Fitting an antibody to a diguanylate cyclase domain

A surface that mixes acidic, basic and hydrophobic side chains poses a chemical problem: a binder must cover the nonpolar patches without burying any charge unpaired. Here that surface belongs to a diguanylate cyclase domain-containing protein from Gammaproteobacteria, and the binder is an antibody Fv. All structures and binding effects described here are computed, and however plausible, none is measured.

Target sequence: AHDSLTGLPNRVTFNELLDQSIKLARRDQSKCAVLFIDLDRFKIINDSLGHAAGDLLLVETSRRLRACLAESDVVARFGGDEFVVILN

Starting Fv: VH: QVQLVQSGAEVKKPGSSVKVSCKASGGSISDGLSRTSWVRQAPGQGLEWMGGIFPYFGTANYAQKFQGRVTITADESTSTAYMELSSLRSEDTAVYYCARNIFSGIMAVWGQGTTVTVSS VL: DIQMTQSPSSVSTSVGDRVTITCRASQDINDYLAWYQQKPGKAPKLLIYDATVLQSGVPSRFSGSGSGTDFTLTISTLQPEDFATYYCQQDDSKPWTFGGGTKVDIK

Predicted structure:
Amino acid sequence: AHDSLTGLPNRVTFNELLDQSIKLARRDQSKCAVLFIDLDRFKIINDSLGHAAGDLLLVETSRRLRACLAESDVVARFGGDEFVVILN
Amino acid sequence: QVQLVQSGAEVKKPGSSVKVSCKASGGSISDGLSRTSWVRQAPGQGLEWMGGIFPYFGTANYAQKFQGRVTITADESTSTAYMELSSLRSEDTAVYYCARNIFSGIMAVWGQGTTVTVSS
Amino acid sequence: DIQMTQSPSSVSTSVGDRVTITCRASQDINDYLAWYQQKPGKAPKLLIYDATVLQSGVPSRFSGSGSGTDFTLTISTLQPEDFATYYCQQDDSKPWTFGGGTKVDIK
């Protein structure tokens, strides 16, 4: 299941992937990290530039976050203006 | 499953402050990665989100309406979140709920509510 | 802020009836919408999130539909314990806002 705007895993899928990452880290005696990312002033972008601009910001943010991460890492849309990342 | 227990009812005078606590118990490790939100409900009225905090990170967000009057904090050692509302007015008379979010803003588990009455 | 408009504000109905409650967002919120049930003197209880996903432990007579701006909560066969006030809530954009509520009363 994926978020239709960004193509990222949705928040339900994120929970499944987080559980999987925790299990793998325990098995391998390693660690994973979780990052929460909140877009500052997203409402102002929507209010001043319109919702199409806000949507473009979300799409570009998702692209840049994905580009910064390894294949084993996960980025997901957690809410309308929030993203979460699992670093394995 | 996590359970949320709030502090008891309060009667306050206008201009004063109130601090409501919300103690979490139970739940899984992934519950600790969830935001705790504060929502109020004036008598006979609907629900209004005030703000929230990620207890492990200490990062708080506030609805603009309450910015400057509300402070949301957490003490991880006691698994307790707090909401303090200052400069109280009669319009602040309400039941104040804490809730543990799943995902961003979906409030899956709620405390029992704390009635705050502001009267002269 | 995203305004959430619920209708109707109240409905008088009987056990066994089908009840439909609507919620309209002032802008596209995708599927970032939840439904809550609240009984007098009690905290709200989550019924549905992401517009259509039934929360664990919630009876299957509850269902949600919609996306974008128009959303519906349906109770297919109303039970005595379903008389309550129902709220929609968006979590697309902060501040997270609730609809005004729909009171479902016995006729």
């Amino acid at each position: 299941a994926h978020d239709s705007l960004t193509g990222l895993p949705n928040r339900v899928t994120f929970n499944e992937l987080l559980d999987q990452s925790i299990k793998l880290a325990r098995r391998d005696q390693s660690k994973c990290a979780v990052l929460f990312i909140d877009l500052d002033r997203f409402k102002i972008i929507n209010d001043s530039l319109g919702h199409a601009a806000g949507d473009l910001l979300l799409v570009e943010t998702s692209r840049r976050l994905r580009a910064c991460l390894a294949e084993s890492d996960v980025v997901a849309r957690f809410g309308g203006d929030e993203f979460v990342v699992i670093l394995n | 499953q996590v359970q949320l227990v709030q502090s008891g009812a309060e009667v306050k005078k206008p201009g004063s402050s109130v601090k409501v606590s919300c103690k979490a118990s139970g739940g899984s490790i992934s519950d600790g990665l969830s935001r705790t939100s504060w929502v109020r409900q004036a008598p006979g009225q609907g629900l209004e989100w005030m703000g929230g905090i990620f207890p492990y990170f200490g990062t708080a967000n506030y609805a603009q309406k309450f910015q400057g009057r509300v402070t949301i904090t957490a003490d991880e050692s006691t698994s307790t979140a707090y909401m303090e509302l200052s400069s109280l007015r009669s319009e602040d008379t309400a039941v104040y709920y804490c809730a543990r979010n799943i995902f961003s803003g979906i409030m899956a588990v709620w405390g029992q509510g704390t009635t705050v009455t502001v009267s002269s | 802020d995203i305004q959430m408009t619920q209708s109707p504000s109240s409905v008088s109905t009987s056990v066994g009836d089908r009840v439909t409650i609507t919620c309209r967002a002032s802008q596209d919120i995708n599927d970032y919408l939840a439904w809550y049930q609240q009984k007098p003197g009690k905290a709200p209880k989550l019924l549905i999130y992401d517009a259509t996903v039934l929360q664990s432990g919630v009876p299957s007579r509850f269902s949600g539909s919609g996306s974008g701006t128009d959303f519906t909560l349906t109770i297919s066969t109303l039970q005595p314990e379903d008389f309550a006030t129902y709220y929609c809530q968006q979590d697309d954009s902060k501040p997270w806002t609730f609809g005004g509520g729909t009171k479902v009363d016995i006729k």

H: and L: mark the antibody's heavy and light chains, each numbered sequentially; residues without a prefix are the target's. Each mutant is built on, and compared with, the template, meaning the best design so far.

The first mutant has alanine in place of H:Leu33 in CDR-H1 and tyrosine in place of H:Phe54 in CDR-H2. The starting Fv has no reliable placement on the target, so neither old residue has known partners. Do the edits hurt binding? Yes, predicted binding is worse. The mutant cannot be placed reliably either, leaving no contacts to explain why.

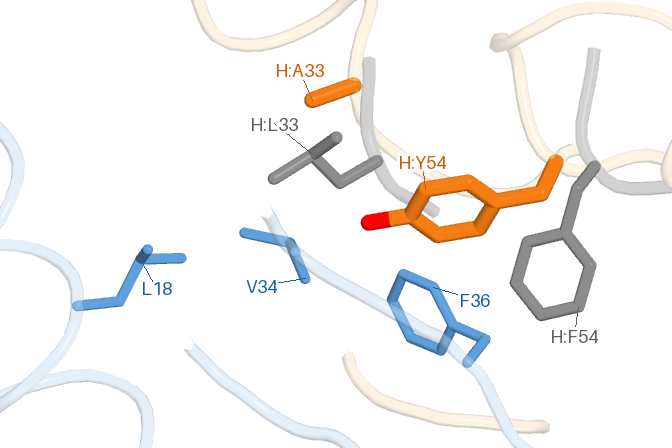
Alanine for H:Leu33 and tyrosine for H:Phe54 with Leu18, Val34 and Phe36; in close-ups, old side chains are gray, new ones orange and target residues blue. The close-ups each come from a single predicted structure, whose polar contacts are dashed; the description keeps to bonds found in a majority of the models.

Take isoleucine in place of H:Phe103 in CDR-H3 and histidine in place of L:Lys94 in CDR-L3, again with no known partners. For binding, is this an upgrade or a downgrade? A predicted downgrade. The edits remove an aromatic ring and most of a positive charge, but the complex remains too uncertain to blame either.

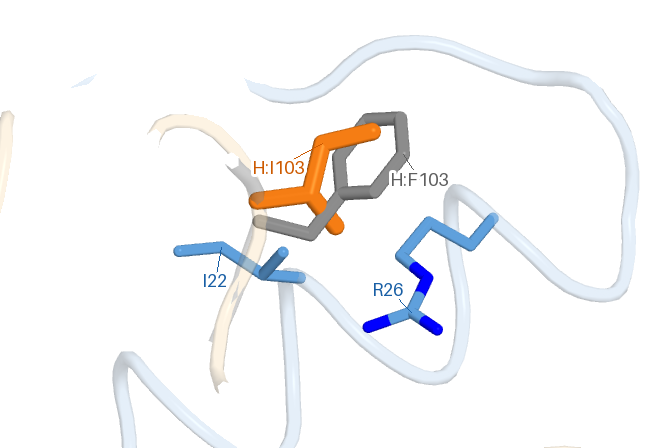
Isoleucine for H:Phe103 with Ile22 and Arg26, the old binder overlaid on the new pose.

Is binding lost with lysine in place of H:Phe54 and alanine in place of H:Ser104 in CDR-H3, both still without assignable contacts? No, the prediction is a gain, and this mutant becomes the template. A defined complex emerges: H:Lys54 rests against Phe36, while H:Ala104 lies on Phe78 and forms a backbone-to-backbone hydrogen bond with it. A small nonpolar side chain plausibly suits such a close approach to a strand, though the two edits share the credit.

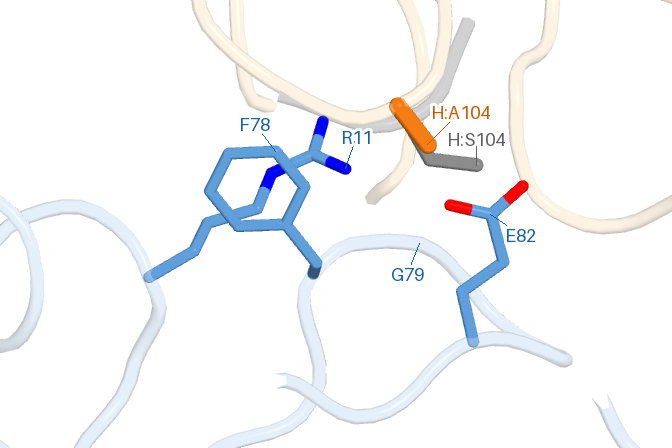
Alanine for H:Ser104 with Arg11, Phe78, Gly79 and Glu82.

In this template, H:Phe103 sits against Arg11, Val12 and Phe78, and L:Asp50 in CDR-L2 forms a salt bridge with Arg11. Does glutamate in place of H:Phe103, with glutamine in place of L:Asp50, hurt binding? Yes, severely in the prediction, and the complex loses definition. Putting a charge on a largely nonpolar patch and neutralizing an arginine's partner could each be costly.

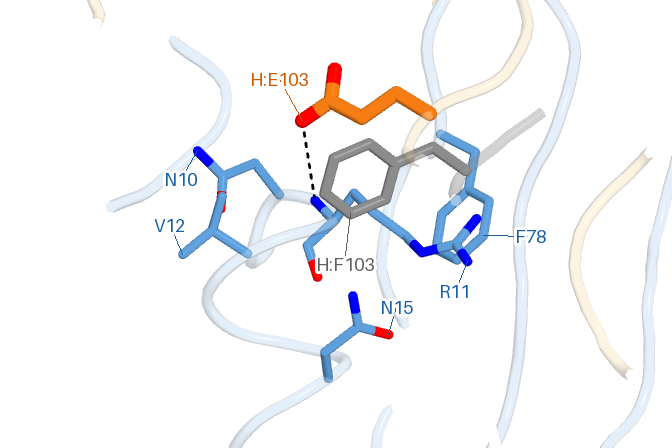
Glutamate for H:Phe103 with Asn10, Arg11, Val12, Asn15 and Phe78.

In CDR-L1, L:Asp28 grazes His51, while L:Tyr32 hydrogen-bonds to Asp3 and covers Arg11, Arg77, Gly79 and Gly80. Is glutamate in place of L:Asp28, with aspartate in place of L:Tyr32, an upgrade or a downgrade? A large predicted downgrade, with no dependable binding geometry. Aspartate offers little nonpolar surface and might repel Asp3, but its effect is not separated from the glutamate's.

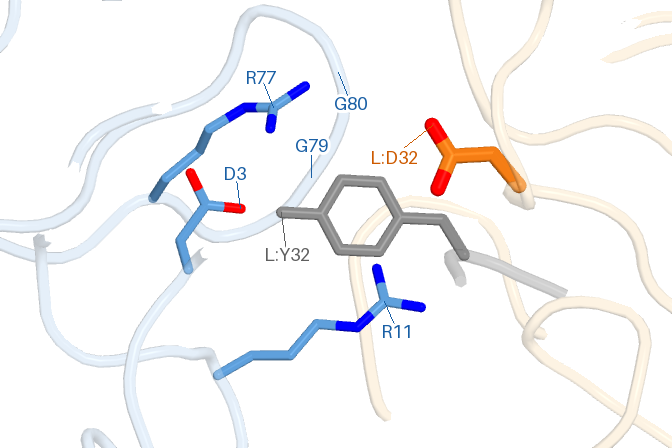
Aspartate for L:Tyr32 with Asp3, Arg11, Arg77, Gly79 and Gly80.

Consider glutamate in place of H:Ala104, which lies on Phe78, and asparagine in place of L:Asp50, which pairs with Arg11. Is binding lost? No, predicted binding is roughly preserved, and the template stays. H:Glu104 gives up the Phe78 contacts and touches Gly79 and Glu82, close to the like charges of Asp38, Asp81 and Glu82. L:Asn50 hydrogen-bonds to Arg11 and meets Val12. Elsewhere, contacts with Phe36, Gly80 and Asp38 disappear. The new contacts may offset these costs, but they do not clearly explain the tie.

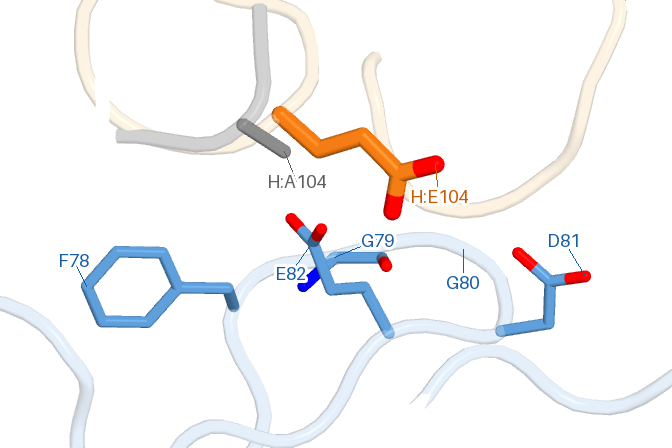
Glutamate for H:Ala104 with Phe78, Gly79, Gly80, Asp81 and Glu82.

In CDR-L3, L:Asp91 forms a salt bridge with Arg11 and a backbone hydrogen bond with Gly80; the backbone of L:Asp92 bonds to Gly80 and Asp81. Does glutamate in place of L:Asp91, with glutamine in place of L:Asp92, hurt binding? Yes, predicted binding falls sharply, and no trustworthy placement remains. Both side chains grow by a methylene and one loses its charge, which may disturb a loop held backbone to backbone against the target.

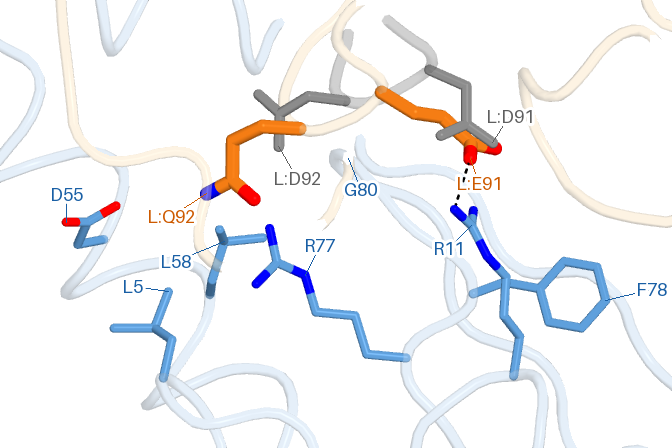
Glutamate for L:Asp91 and glutamine for L:Asp92 with Leu5, Arg11, Asp55, Leu58, Arg77, Phe78 and Gly80.

Now put leucine alone in place of L:Tyr32, the residue that bonds to Asp3 and covers Arg11, Arg77, Gly79 and Gly80. Is this an upgrade or a downgrade? A predicted downgrade, and the complex becomes uncertain. This template seems to rely on the ring or its hydroxyl to stay seated.

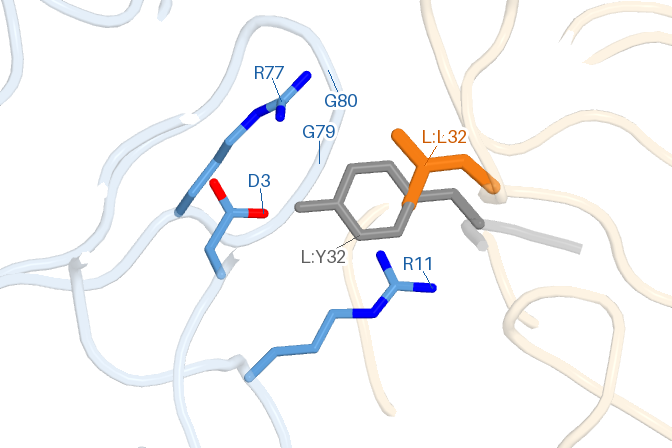
Leucine for L:Tyr32 with Asp3, Arg11, Arg77, Gly79 and Gly80.

Is binding lost with leucine in place of H:Phe103, which touches Arg11, Val12 and Phe78, and tryptophan in place of L:Asp50, the partner of Arg11? Yes, predicted binding declines steeply, and the model no longer places the Fv with confidence. Leucine is hydrophobic but lacks a flat face, and tryptophan trades a salt bridge for bulk. Either could be responsible.

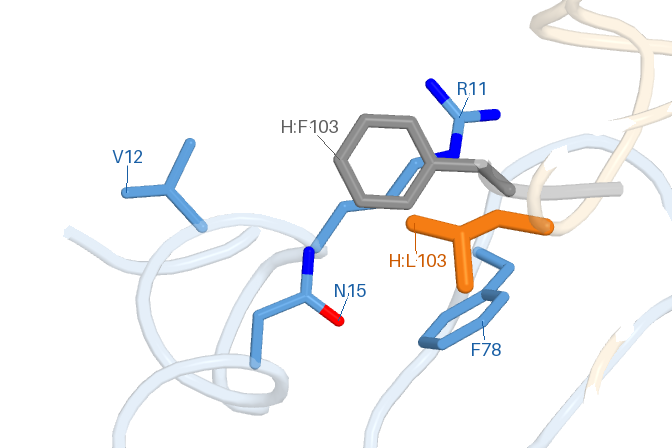
Leucine for H:Phe103 with Arg11, Val12, Asn15 and Phe78.

In the template, H:Leu33 leans on Val34, and L:Ser93 in CDR-L3 only brushes Asp81. Does alanine in place of H:Leu33, with arginine in place of L:Ser93, hurt binding? No, it helps greatly in the prediction, and both edits enter the template. L:Arg93 extends along Phe42, Asn46 and His51, hydrogen-bonds to Asn46 and the His51 backbone, and forms a salt bridge with Asp55, despite the like charge of nearby Arg77. H:Ala33 merely skims Phe36. Elsewhere, L:Tyr49 gains contact with Val12 and the L:Asp92 backbone with Arg77, while a few contacts lapse, including a salt bridge from L:Lys94 to Asp38. Arginine's reach and many hydrogen-bond donors make it the likelier cause, although neither edit is tested alone.

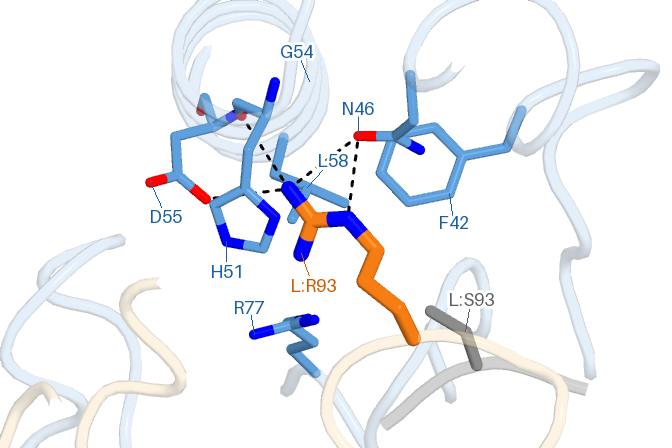
Arginine for L:Ser93 with Phe42, Asn46, His51, Gly54, Asp55, Leu58 and Arg77.

L:Asp92 now forms a salt bridge with Arg77, lies near the like-charged Asp55, and makes backbone hydrogen bonds to Arg77 and Gly80. Is alanine in place of L:Asp92 an upgrade or a downgrade? A predicted downgrade. The backbone bonds survive and L:Arg93 adds a bond to His51, but the salt bridge goes, as does the L:Tyr49 contact with Val12. Attraction to Arg77 apparently outweighs repulsion from Asp55.

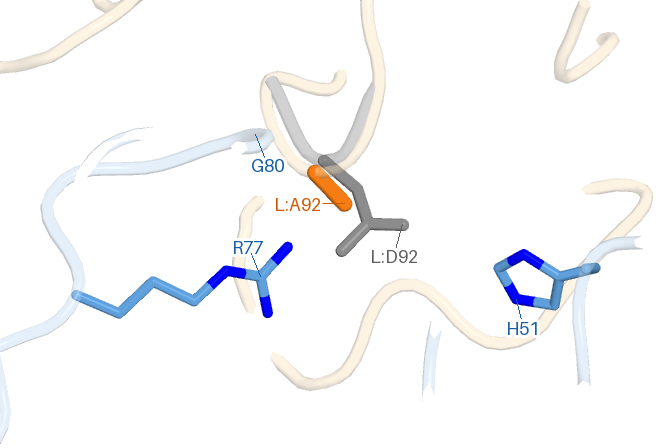
Alanine for L:Asp92 with His51, Arg77 and Gly80.

H:Phe103 still covers Arg11, Val12 and Phe78, while L:Tyr32 bonds to Asp3 and touches Arg11, Arg77 and Gly79. Is binding lost with valine in place of H:Phe103 and tryptophan in place of L:Tyr32? Yes, the predicted loss is large. Valine keeps the same neighbors, and tryptophan adds Phe78 while dropping the Asp3 bond. However, CDR-L3 loses backbone bonds from L:Asp91 to Gly80 and L:Asp92 to Arg77, and L:Trp96 leaves Gly80. The larger ring may pry that loop away, or valine may fill its site too thinly.

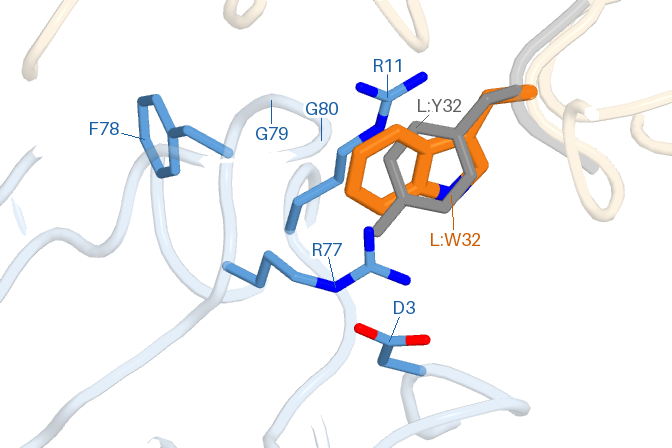
Tryptophan for L:Tyr32 with Asp3, Arg11, Arg77, Phe78, Gly79 and Gly80.

The framework residue L:Tyr49 shares Val12 with H:Phe103. Does tyrosine in place of H:Phe103, with lysine in place of L:Tyr49, hurt binding? Yes, by a wide predicted margin. H:Tyr103 keeps Arg11 and Phe78 but loses Val12, and L:Lys49 finds no lasting partner. H:Ala104 also loses its backbone bond to Phe78, and new contacts with Asp3, Ser4 and Asp38 fail to compensate. Uncovering Val12 is one plausible cause.

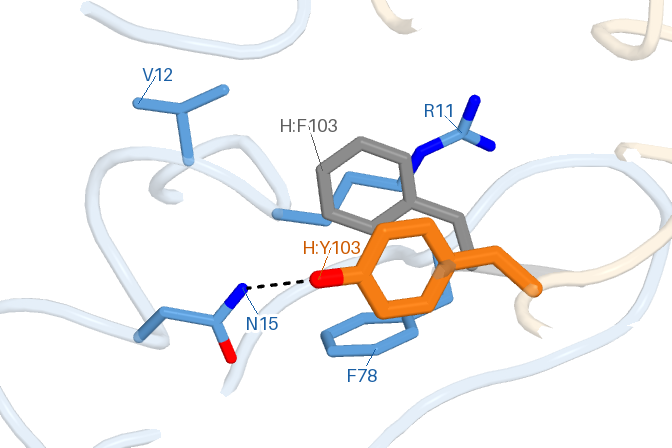
Tyrosine for H:Phe103 with Arg11, Val12, Asn15 and Phe78.

With lysine in place of L:Tyr49 as the only edit, again at the Val12 contact, is the mutant an upgrade or a downgrade? A major predicted downgrade. Lysine makes no stable contact, and the backbone bond from L:Asp91 to Gly80 disappears. A flexible cation is probably a poor cover for valine, especially beside Arg11. Since this edit is so costly alone, the preceding mutant says little about H:Tyr103.

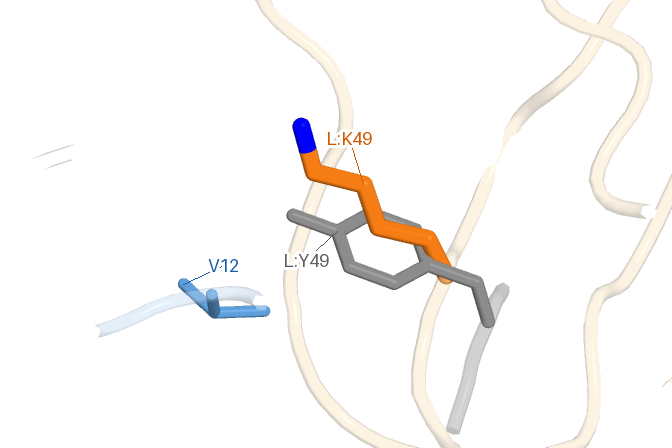
Lysine for L:Tyr49 with Val12.

Is binding lost with only glutamate in place of H:Phe103, the ring against Arg11, Val12 and Phe78? Yes, predicted binding drops heavily, and the docking becomes unreliable. Although Arg11 could in principle pair with an acid, it already has two aspartate partners, and this position seems to need nonpolar surface for Val12 and Phe78.

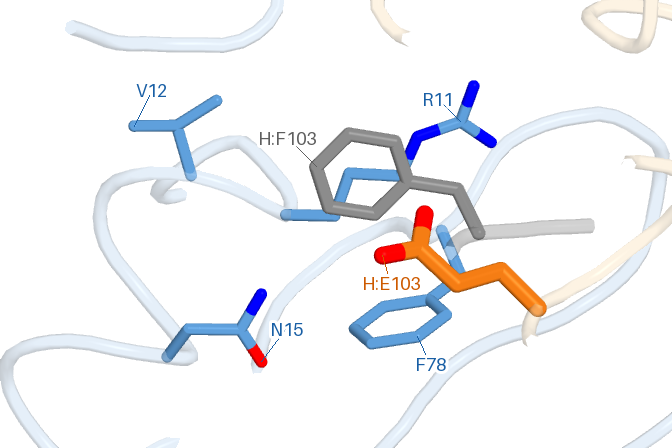
Glutamate for H:Phe103 with Arg11, Val12, Asn15 and Phe78.

L:Asp91 still holds Arg11 with its side chain and Gly80 with its backbone. Does threonine in place of L:Asp91 hurt binding? Yes, the predicted damage is large, and no convincing complex forms. Threonine cannot make the salt bridge. The earlier mutant with glutamate here also fared badly, so length may matter as well as charge, though that mutant carried a second edit.

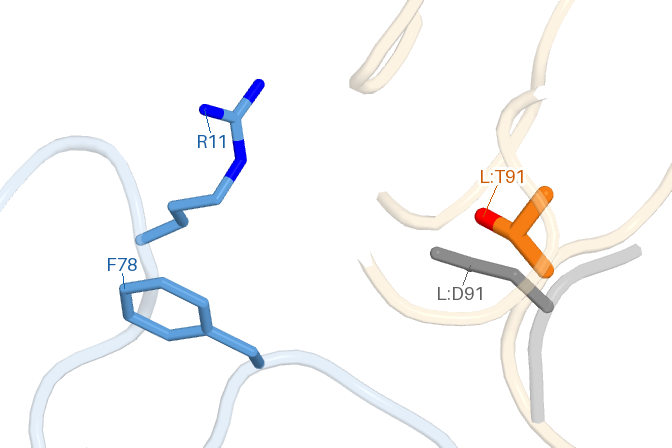
Threonine for L:Asp91 with Arg11 and Phe78.

In the current template, L:Tyr32 bonds to Asp3 and lies against Arg11, Arg77 and Gly79. Is leucine in place of L:Tyr32 an upgrade or a downgrade here? A predicted upgrade, and it joins the template. Leucine loses the Asp3 bond and only lightly touches the other three, so its contacts do not explain the gain. The same edit is unfavorable before H:Ala33 and L:Arg93 arrive. Perhaps, once the arginine anchors CDR-L3, the ring's support is dispensable and a smaller neighbor lets the loop settle.

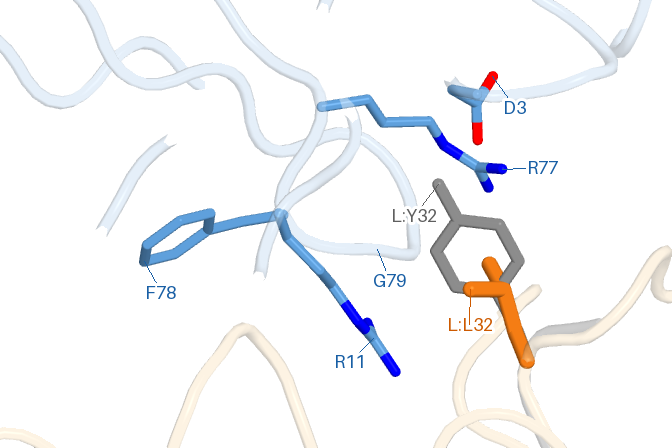
Leucine for L:Tyr32 with Asp3, Arg11, Arg77, Phe78 and Gly79.

Neither H:Thr59 in CDR-H2 nor L:Asp31 in CDR-L1 consistently touches the target. Is binding lost with isoleucine in place of H:Thr59 and serine in place of L:Asp31? No, predicted binding is about the same, and the template is kept. The new residues also stay clear of the target, which probably explains the small effect, although L:Asp92 loses a hydrogen bond to His51.

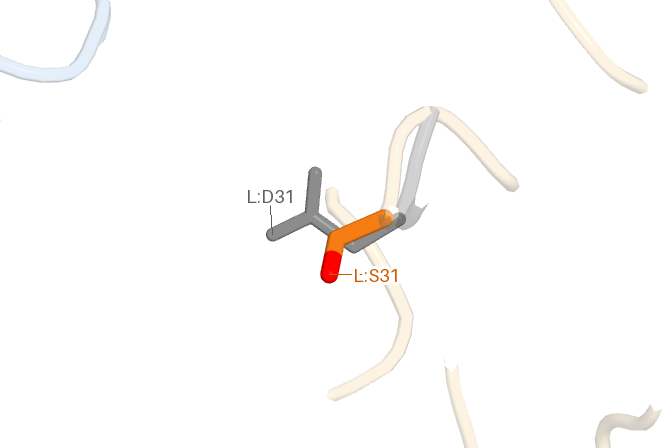
Serine for L:Asp31, with no target residue near enough to draw.

The best design overall carries H:Ala33, H:Lys54, H:Ala104, L:Leu32 and L:Arg93. It is predicted to bind far better than the starting Fv, with moderate confidence in the modelled interface.

Final Fv: VH: QVQLVQSGAEVKKPGSSVKVSCKASGGSISDGASRTSWVRQAPGQGLEWMGGIKPYFGTANYAQKFQGRVTITADESTSTAYMELSSLRSEDTAVYYCARNIFAGIMAVWGQGTTVTVSS VL: DIQMTQSPSSVSTSVGDRVTITCRASQDINDLLAWYQQKPGKAPKLLIYDATVLQSGVPSRFSGSGSGTDFTLTISTLQPEDFATYYCQQDDRKPWTFGGGTKVDIK

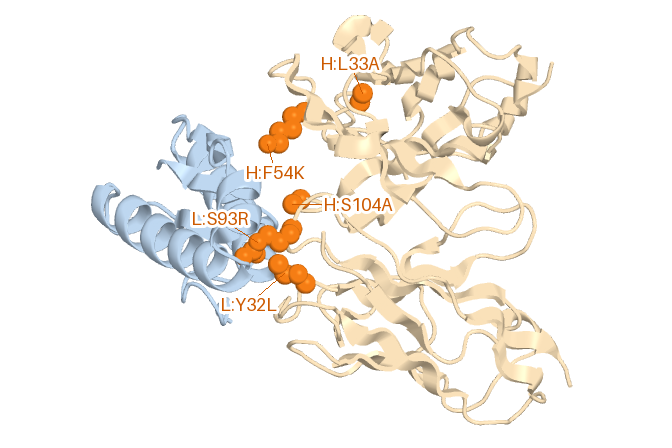
The whole final complex, with the target pale blue, the binder pale orange and side chains that differ from the start as orange spheres.

Against this target, the predictions favor a CDR-L3 that bonds to the backbone of Gly80 and matches the charges around it: aspartate at L:91 for Arg11, aspartate at L:92 for Arg77, and a long arginine at L:93 reaching Asp55, Asn46 and His51. In the final model, L:Asp50 gives Arg11 a second partner, while H:Arg35, H:Lys54 and L:Lys94 meet the acidic cluster of Asp38, Asp81 and Glu82, though none of these four is tested alone.

The predictions also favor aromatic cover for the nonpolar patch, with H:Phe103 on Val12 and Phe78 and L:Tyr49 on Val12. Alanine at H:104 allows backbone pairing with Phe78, but that position appears more tolerant. At L:32 the preference depends on context: tyrosine before H:Ala33 and L:Arg93 are present, leucine afterward. The changes to avoid are charged side chains at H:103 or L:49, loss of the aspartates at L:91 and L:92, and probably extra bulk that crowds CDR-L3 away from Gly80.